The target is a methyl-accepting chemotaxis protein.

Target sequence: MESKEQQLMELLKLTAQALTHMTASVTSMSFELLRSEDEVTRSAGRRMIDRMATISSGLDEHWRLIGELTGVHMGQEQLETIEEIQLQPAPRLPMA

Starting nanobody, numbered sequentially along the chain: EVQLVESGGGLVQPGRSLTLSCAASGFISSIDHMGWYRQAPGKQRELVAAIGSGDTSYADSVKGRFTISRDNAKNSIYLQMNSLRPEDTALYYCAAWILRGGFSKFYWGQGTQVTVSS

This is the structural model for those sequences.
């Protein structure tokens, strides 16, 4: 049985993975809202896309801290899988 | 890694036109959407145009005046801005989204200034 410390680190990893996947799903759905004929819906989509970009930038810091604590970089694992299809991460921009 | 470089900003008079360009480099085959944000002093940033696989969307404030386009061969997007108004004055940022395999990554450029004044 893994130690309680190891179990806590695994829980943090799983939580960060779930948040990353939720952010991607909400962002994808928000782009679909931009196709609506309804202006209120399109406006909500634009606002949600922006909020998810802010959250995604915050998750980069969350992953940085997990990497310092565990030696595991979850964004890197996902990027390495995607980079088998020629994808690489880019520097983040400051958000106002 | 994706890098975005904007160009084409400047000082123009009201009623005139500008074309902004954004070149994407790095591993870009996975970019799902690209777009343009703008941010005026003291205001929140605004997504003014977005483009995906042929689909385009515009904020109502620019609809009919701005046109986004994408050249996949050059990995670039453009924003044609016609009938410019003083309220279009802002720092304009190119943006890109990768949405794959349960993964979301967001990239911005450094921005290019557009100033519309008489």
């Amino acid at each position: 049985m893994e130690s309680k410390e190891q179990q806590l680190m695994e829980l943090l990893k799983l939580t960060a993975q779930a948040l990353t996947h939720m952010t991607a799903s909400v962002t994808s759905m928000s782009f679909e809202l931009l196709r609506s004929e309804d202006e209120v819906t399109r406006s909500a989509g634009r606002r949600m896309i922006d909020r998810m970009a802010t959250i995604s930038s915050g998750l980069d810091e969350h992953w940085r801290l997990i990497g310092e604590l565990t030696g595991v970089h979850m964004g890197q694992e996902q990027l390495e899988t995607i980079e088998e299809i020629q994808l690489q991460p880019a520097p983040r921009l400051p958000m106002a | 890694e994706v890098q975005l470089v904007e160009s084409g900003g400047g000082l123009v008079q009201p009623g005139r036109s500008l074309t902004l360009s954004c070149a994407a480099s790095g591993f870009i085959s996975s970019i799902d959407h690209m777009g343009w944000y703008r941010q005026a002093p003291g205001k929140q940033r605004e997504l003014v145009a977005a483009i995906g696989s042929g689909d385009t969307s515009y904020a109502d404030s620019v609809k009919g005046r701005f046109t986004i386009s994408r050249d996949n061969a050059k990995n670039s997007i453009y924003l044609q801005m016609n009938s410019l108004r003083p309220e279009d004055t802002a720092l304009y940022y190119c943006a890109a989204w990768i949405l794959r395999g349960g993964f979301s990554k967001f990239y911005w450029g450094q921005g290019t200034q557009v100033t519309v004044s008489s």

All structures and binding outcomes here are computed, not measured.

## Round 1: D55S, I98T, F103W

Would you expect the binder mutations D55S, I98T and F103W to loosen its hold on the target? No, the predicted hold is far tighter, and this variant becomes the current lead.

In CDR3, F103 rests on target Q78, L79 and I82. In a shifted pose, the larger tryptophan keeps L79, reaches target Q17, T20 and W63, and hydrogen-bonds to target H21. S55 in CDR2 gives up a salt bridge to target R35, while position 98 makes no lasting contact. The broad indole ring plausibly helps, though its effect is not isolated.

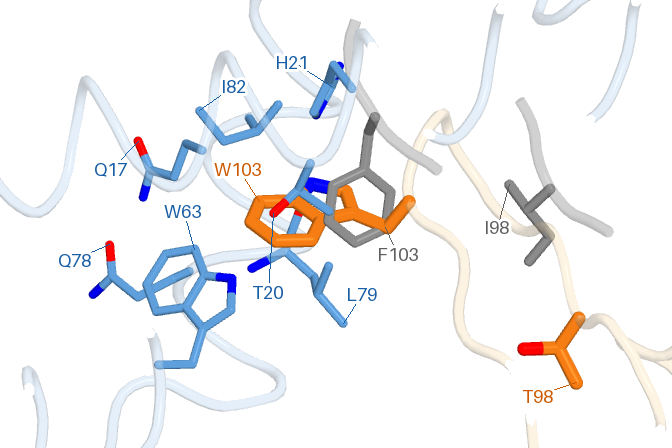
F103W and I98T, with old side chains gray, new ones orange, and target residues including T20, H21 and W63 blue. Here and below, any dashes link polar atoms that lie close in one sampled model; the text counts only contacts that most of the models share.

## Round 2: T98I, F106W

Would T98I and F106W in CDR3 make the binder better? Probably not; predicted binding looks unchanged, so the lead stays.

W106 keeps target A53 but trades T27 and S56 for the more hydrophobic F31 and I49. I98 finds no steady partner. The pose shifts and binder K105 loses its salt bridge to target D60, so gains and losses may cancel.

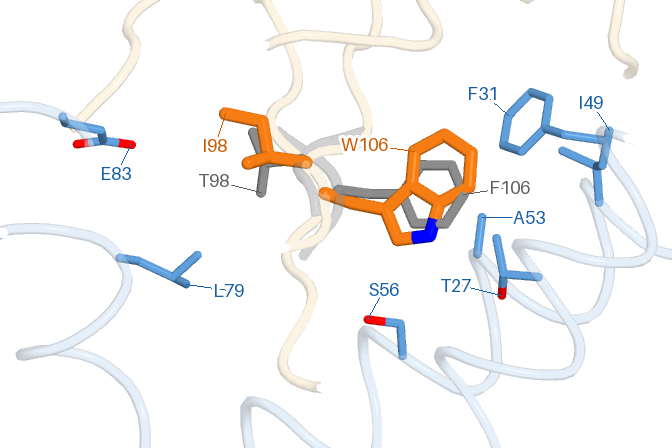
F106W and T98I with target F31, I49 and A53, the old binder overlaid on the new pose.

## Round 3: S29K, H33V

Compare the S29K, H33V variant with the current lead: which is predicted to bind more tightly? The variant, and both CDR1 mutations carry forward.

H33 touches only target F31, whereas valine reaches L34 too, suggesting that a compact nonpolar side chain suits this greasy patch. K29 merely grazes target E83. As the binder resettles, its framework Y37 gains a hydrogen bond to target D50.

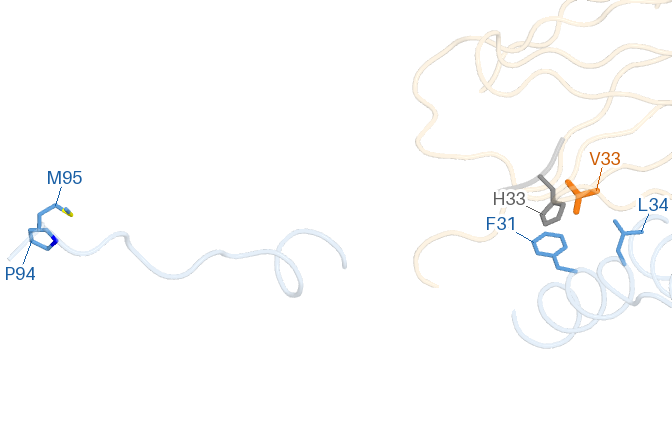
H33V with target F31 and L34.

## Round 4: K29S, V33H, T98I, W103Y

Would you expect K29S, V33H, T98I and W103Y to loosen the hold? Yes, the modelled hold loosens sharply, and the lead stands.

W103 lies against target T20, W63, M74 and Q78, while the smaller tyrosine only brushes T20 and A24. H33 loses target L34, and positions 29 and 98 lose faint contacts. Thinner packing at both 33 and 103 is a likely cause.

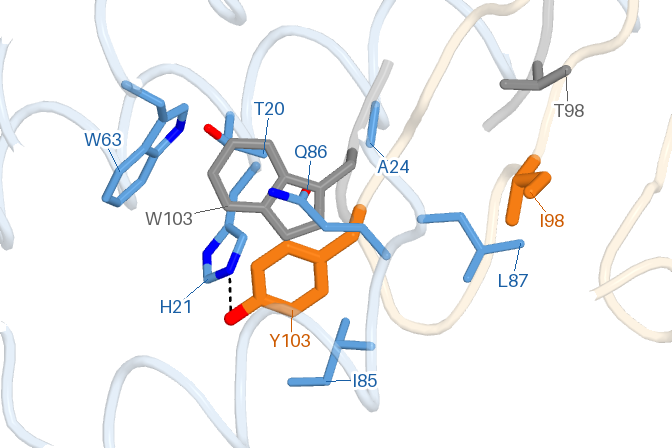
W103Y and T98I with target T20, A24 and W63.

## Round 5: S57G, G102N, F106S

Would S57G, G102N and F106S improve the binder? Probably not; it looks far worse, with no reliable predicted placement, and is dropped.

In the lead, S57 in CDR2 hydrogen-bonds to target R46, F106 covers target A53, and G102 skims target T20 and A24. The mutations remove a hydroxyl and a ring and replace a flexible glycine; any of these could be responsible.

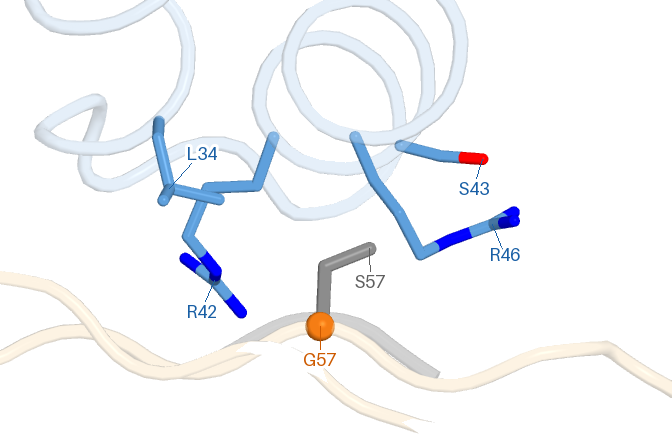
S57G overlaid on the earlier pose, with target R42 and R46.

## Round 6: D32E, S55N

Set the D32E, S55N variant beside the current lead: which should bind more tightly? Neither; the predictions look equivalent, and the lead is kept.

The longer E32 still touches target F31 and adds a salt bridge to R35. N55 exchanges serine's hydrogen bond to the target's L34 backbone for contact with R35 and R42. Surface salt bridges often barely repay the cost of shedding water, which may apply here.

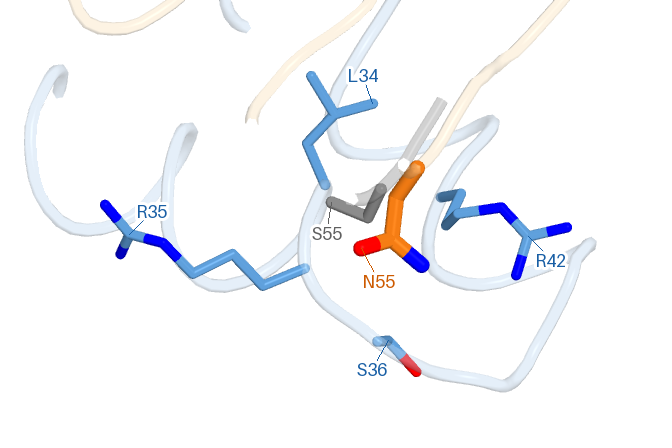
S55N with target L34, R35 and R42.

## Round 7: S55R, R100I, G101L

Would you expect S55R, R100I and G101L to weaken the grip? Yes, the predicted grip is far weaker, so none is kept.

The variant finds no dependable pose. S55 bonds to the target backbone near R35 and R42, where another arginine could be crowded or repelled. Binder R100 and G101 have no steady contacts to lose, but replacing them might reshape CDR3.

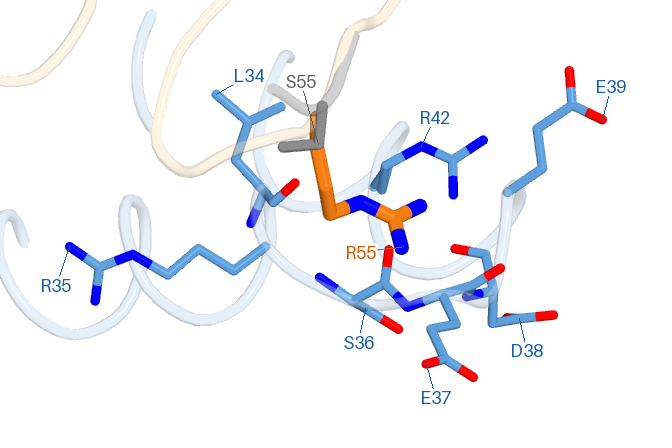
S55R overlaid on the earlier pose, with target L34, R35 and R42.

## Round 8: K29D, V33Y, S57E, T98Y

Would K29D, V33Y, S57E and T98Y make a better binder? Probably not; the prediction is far worse, and the lead holds.

Y33 keeps target F31 but loses L34. Glutamate might seem a good match for target R42 and R46, yet E57 leaves both for L34 as the pose shifts. Y98 picks up target I82, D29 has no steady partner, and binder Y37 loses its hydrogen bond to target D50.

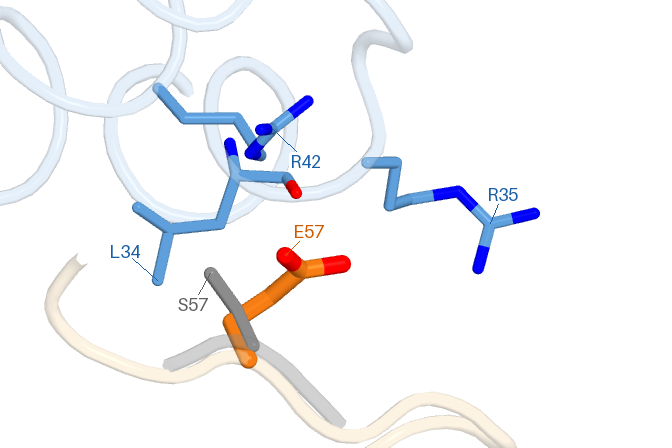
S57E with target L34, R35 and R42, the old binder overlaid on the new pose.

## Round 9: S55Y, Y58E, W103F, F106N

Between the current lead and a variant with S55Y, Y58E, W103F and F106N, which is predicted to bind more tightly? The lead, by a wide margin.

The variant cannot be placed with confidence. It shrinks the ring facing target T20 and W63, puts a polar group where F106 meets target A53, and adds bulk beside target L34. Y58 only grazes target R46, so its part is harder to judge.

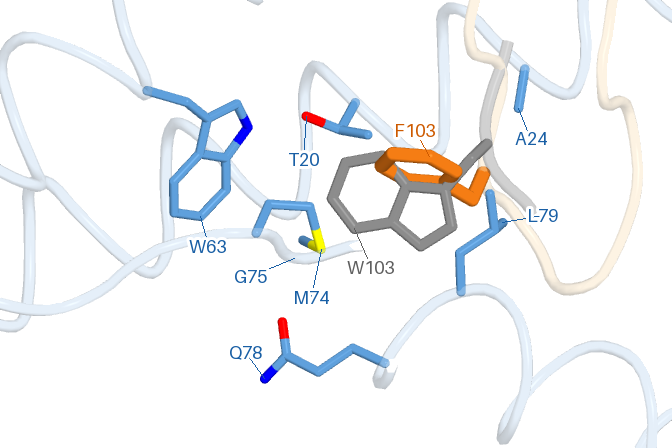
W103F with target T20, W63, M74 and Q78.

## Round 10: V33H, T98V

Would you expect V33H and T98V to loosen the hold? Yes, it is predicted to loosen greatly, and both are discarded.

Histidine again touches target F31 without L34, and V98 loses threonine's light touch on F31. In the shifted pose, binder Y37 and L47 no longer press against target D50. This strengthens the case for V33, although T98V may share the blame.

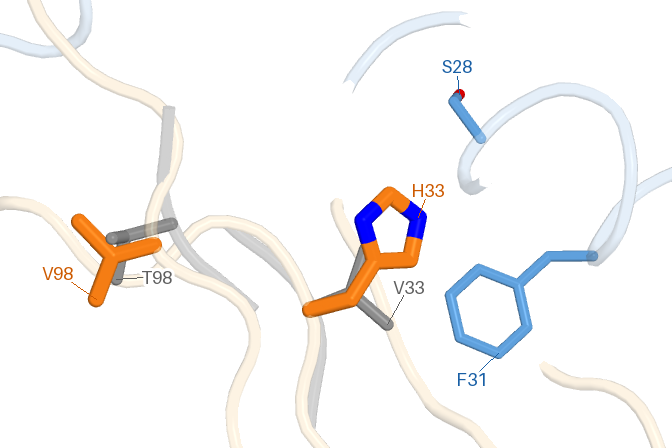
V33H and T98V with target S28 and F31, the old binder overlaid on the new pose.

## Round 11: K29H, D32P, Y58M, R100W

Would K29H, D32P, Y58M and R100W make the binder better? Probably, yes. Predicted binding improves, and this becomes the current lead.

The contacts explain little. P32 sits on target F31 as aspartate does, M58 grazes target R46 as tyrosine does, and H29 and W100 make no lasting contact. The pose shifts, bringing binder L99 onto target T27. Proline may help by stiffening CDR1, but that is conjecture.

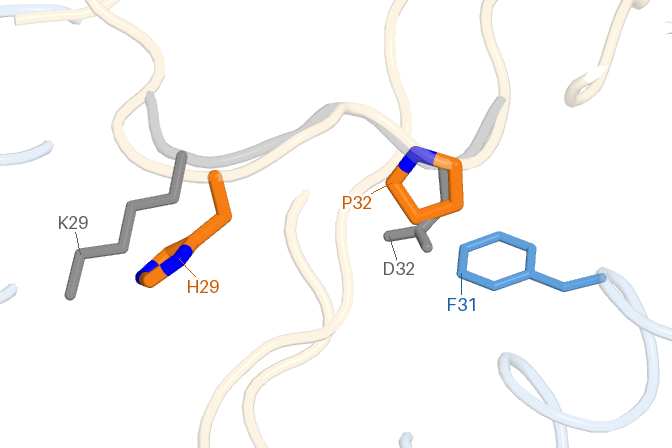
D32P and K29H with target F31, the old binder overlaid on the new pose.

## Round 12: G26Y, S53V, G102T, S104F

Compare the G26Y, S53V, G102T, S104F variant with the current lead: which has the tighter modelled hold? The lead does, by far.

Contacts actually spread: Y26 reaches target L87 to P89, V53 brushes target R35, T102 meets target H21, and F104 spans target T23, T27, M52, A53 and S56. However, S104's hydrogen bond to T27 goes, as does binder R45's to target T54. The added bulk may pull the binder from a better seat.

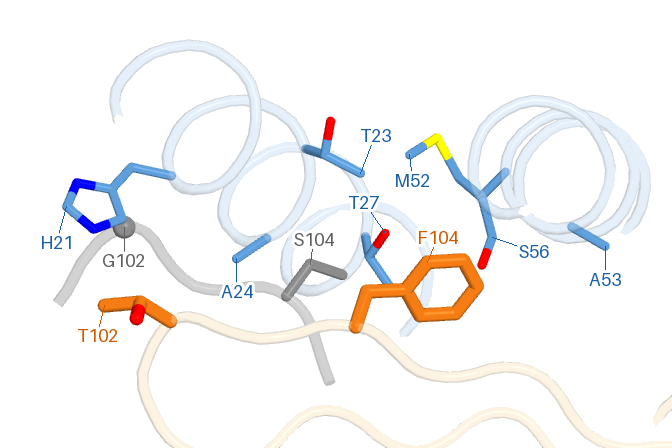
S104F and G102T with target H21, T27 and A53.

## Round 13: A50Y, K105V

Would you expect A50Y and K105V to weaken the grip? Yes, severely in the prediction, which yields no convincing pose. The lead remains.

Binder A50 nestles against target L34, where tyrosine may not fit. Valine cannot replace the salt bridge from K105 to target D60. Either change could account for the result.

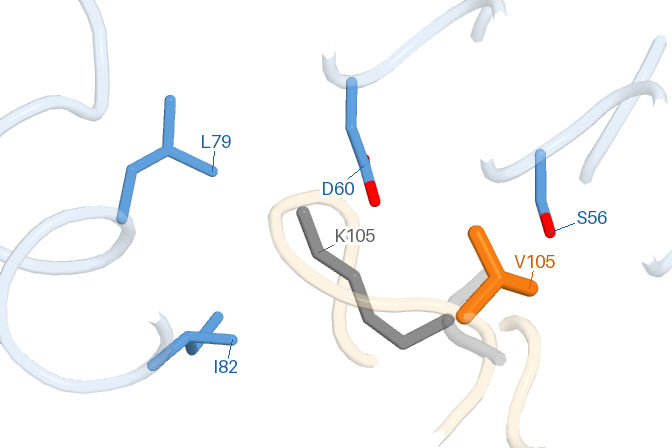
K105V overlaid on the earlier pose, with target S56 and D60.

## Round 14: G26S, G52N, M58L, G102L

Would G26S, G52N, M58L and G102L improve the binder? Probably not; computed binding is far worse, and none carries forward.

S26 and L58 change little locally, and L102 reaches target H21. N52 swaps a light touch on target L34 for glancing ones on F31, E32 and R35. Binder P32 and V33 slip off target F31 and L34 respectively, suggesting that glycine at 52 or 102 permits a close approach.

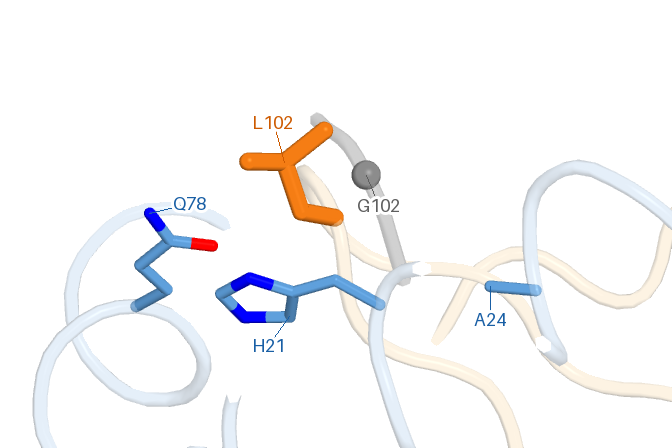
G102L with target H21, A24 and Q78.

## Round 15: V33Y, S55E, W103I

Which is expected to bind more tightly, the V33Y, S55E, W103I variant or the current lead? The lead, by a long way.

No trustworthy pose emerges. Tyrosine may be too large for valine's place on target F31 and L34, and isoleucine lacks the flat face W103 offers target T20 and W63. Any attraction between E55 and the nearby target arginines appears insufficient to compensate.

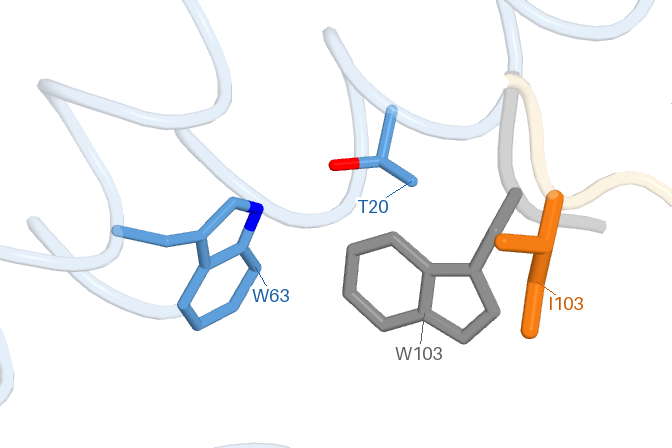
W103I overlaid on the earlier pose, with target T20 and W63.

## Round 16: P32E, L99I

Would you expect P32E and L99I to loosen the hold? Yes, the predicted hold loosens, so the lead stays.

E32 keeps target F31 and adds a salt bridge to R35, while I99 touches the same target A24, T27, S28 and F31 as leucine. The contacts do not explain the loss; proline's rigidity or leucine's shape may matter.

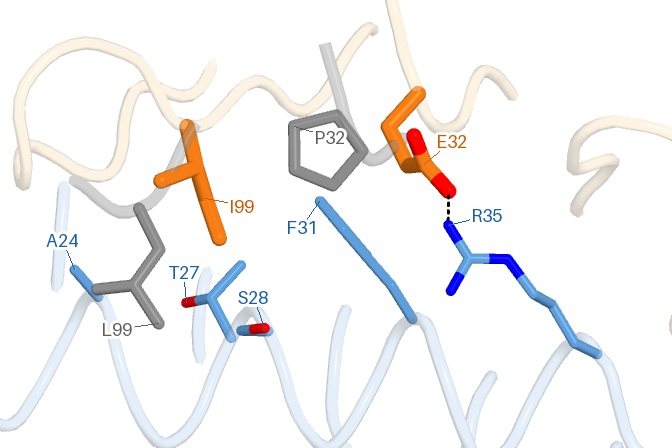
L99I and P32E with target T27, F31 and R35.

## Round 17: P32D, W97Y, F106G

Would P32D, W97Y and F106G make the binder better? Probably not; it looks far worse, lacks a credible predicted pose, and is set aside.

In CDR3, W97 spans target F31, I49 and A53 and hydrogen-bonds to the I49 backbone, while F106 also covers A53. Shrinking both probably hollows out this hydrophobic contact. Aspartate at 32, beside target F31, is present in earlier leads and seems less suspect.

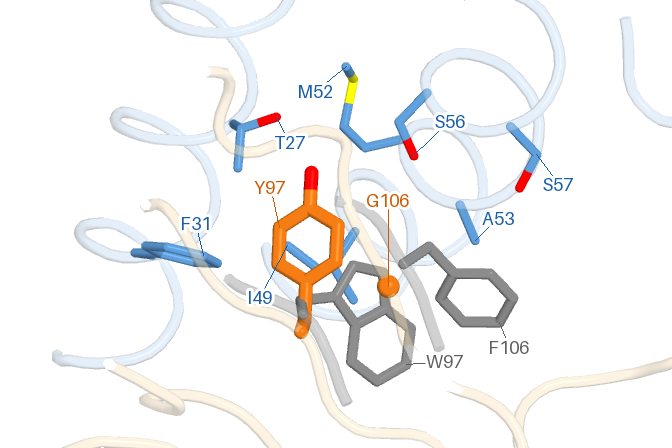
W97Y and F106G overlaid on the earlier pose, with target F31, I49 and A53.

## Round 18: P32S, S55D

Compare the P32S, S55D variant with the current lead: which is predicted to bind more tightly? The lead does, by a large margin.

D55 turns a faint contact with target R35 into a salt bridge, but S32 loses target F31. As the pose shifts, V33 leaves target L34 and Y37 loses its hydrogen bond to target D50. The charge pair seems a poor trade for these contacts.

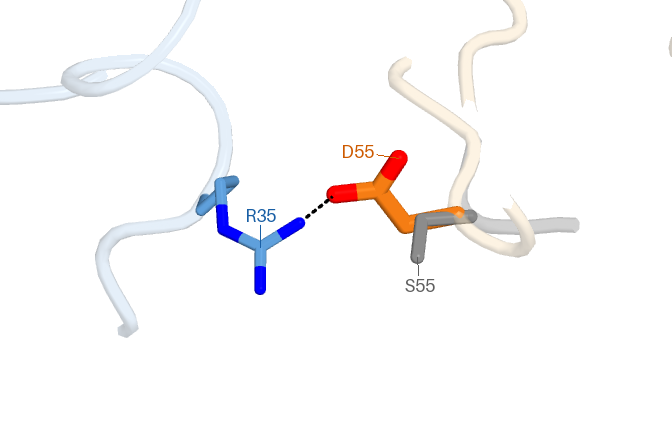
S55D with target R35, the old binder overlaid on the new pose.

## What this target wants

The best design comes from round 11 and is predicted to bind far better than the start, with a confidently modelled interface. It carries S29H, D32P, H33V, D55S, Y58M, I98T, R100W and F103W.

Final sequence: EVQLVESGGGLVQPGRSLTLSCAASGFIHSIPVMGWYRQAPGKQRELVAAIGSGSTSMADSVKGRFTISRDNAKNSIYLQMNSLRPEDTALYYCAAWTLWGGWSKFYWGQGTQVTVSS

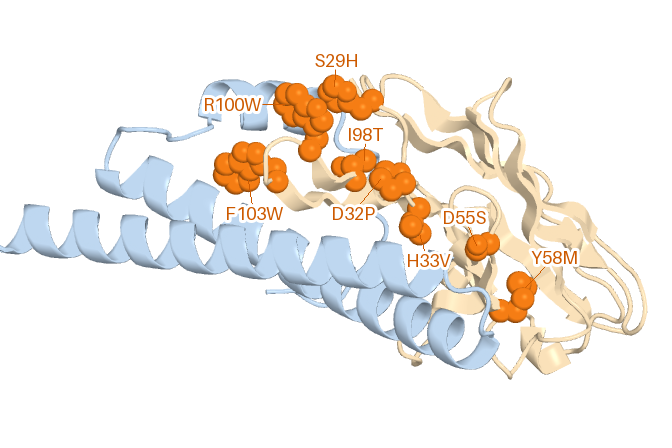
The final complex, with the target pale blue, the binder pale orange, and side chains that differ from the start as orange spheres.

The predictions favor close nonpolar packing on the target's helices, though mutations always come in groups, so each preference is an inference. Compact binder residues P32, V33 and A50 cover target F31 and L34, with L99 alongside. Large aromatics suit CDR3: W97 and F106 around target A53, and W103 against target T20 and W63.

Polar contacts complete the modelled interface. Binder Y37, R45, S57 and S104 hydrogen-bond to target D50, T54, R46 and T27 respectively, while binder K63 and K105 pair with target E39 and D60. Binder position 55 fares best small and neutral, as serine or asparagine.

The predictions disfavor designs that put histidine or tyrosine at binder position 33, shrink the CDR3 aromatics, or add bulk at 50, 52, 102 or 104. Salt bridges to target R35 never accompany an improvement, and extra contacts appear to be worth little when they displace the packing around target F31 and L34.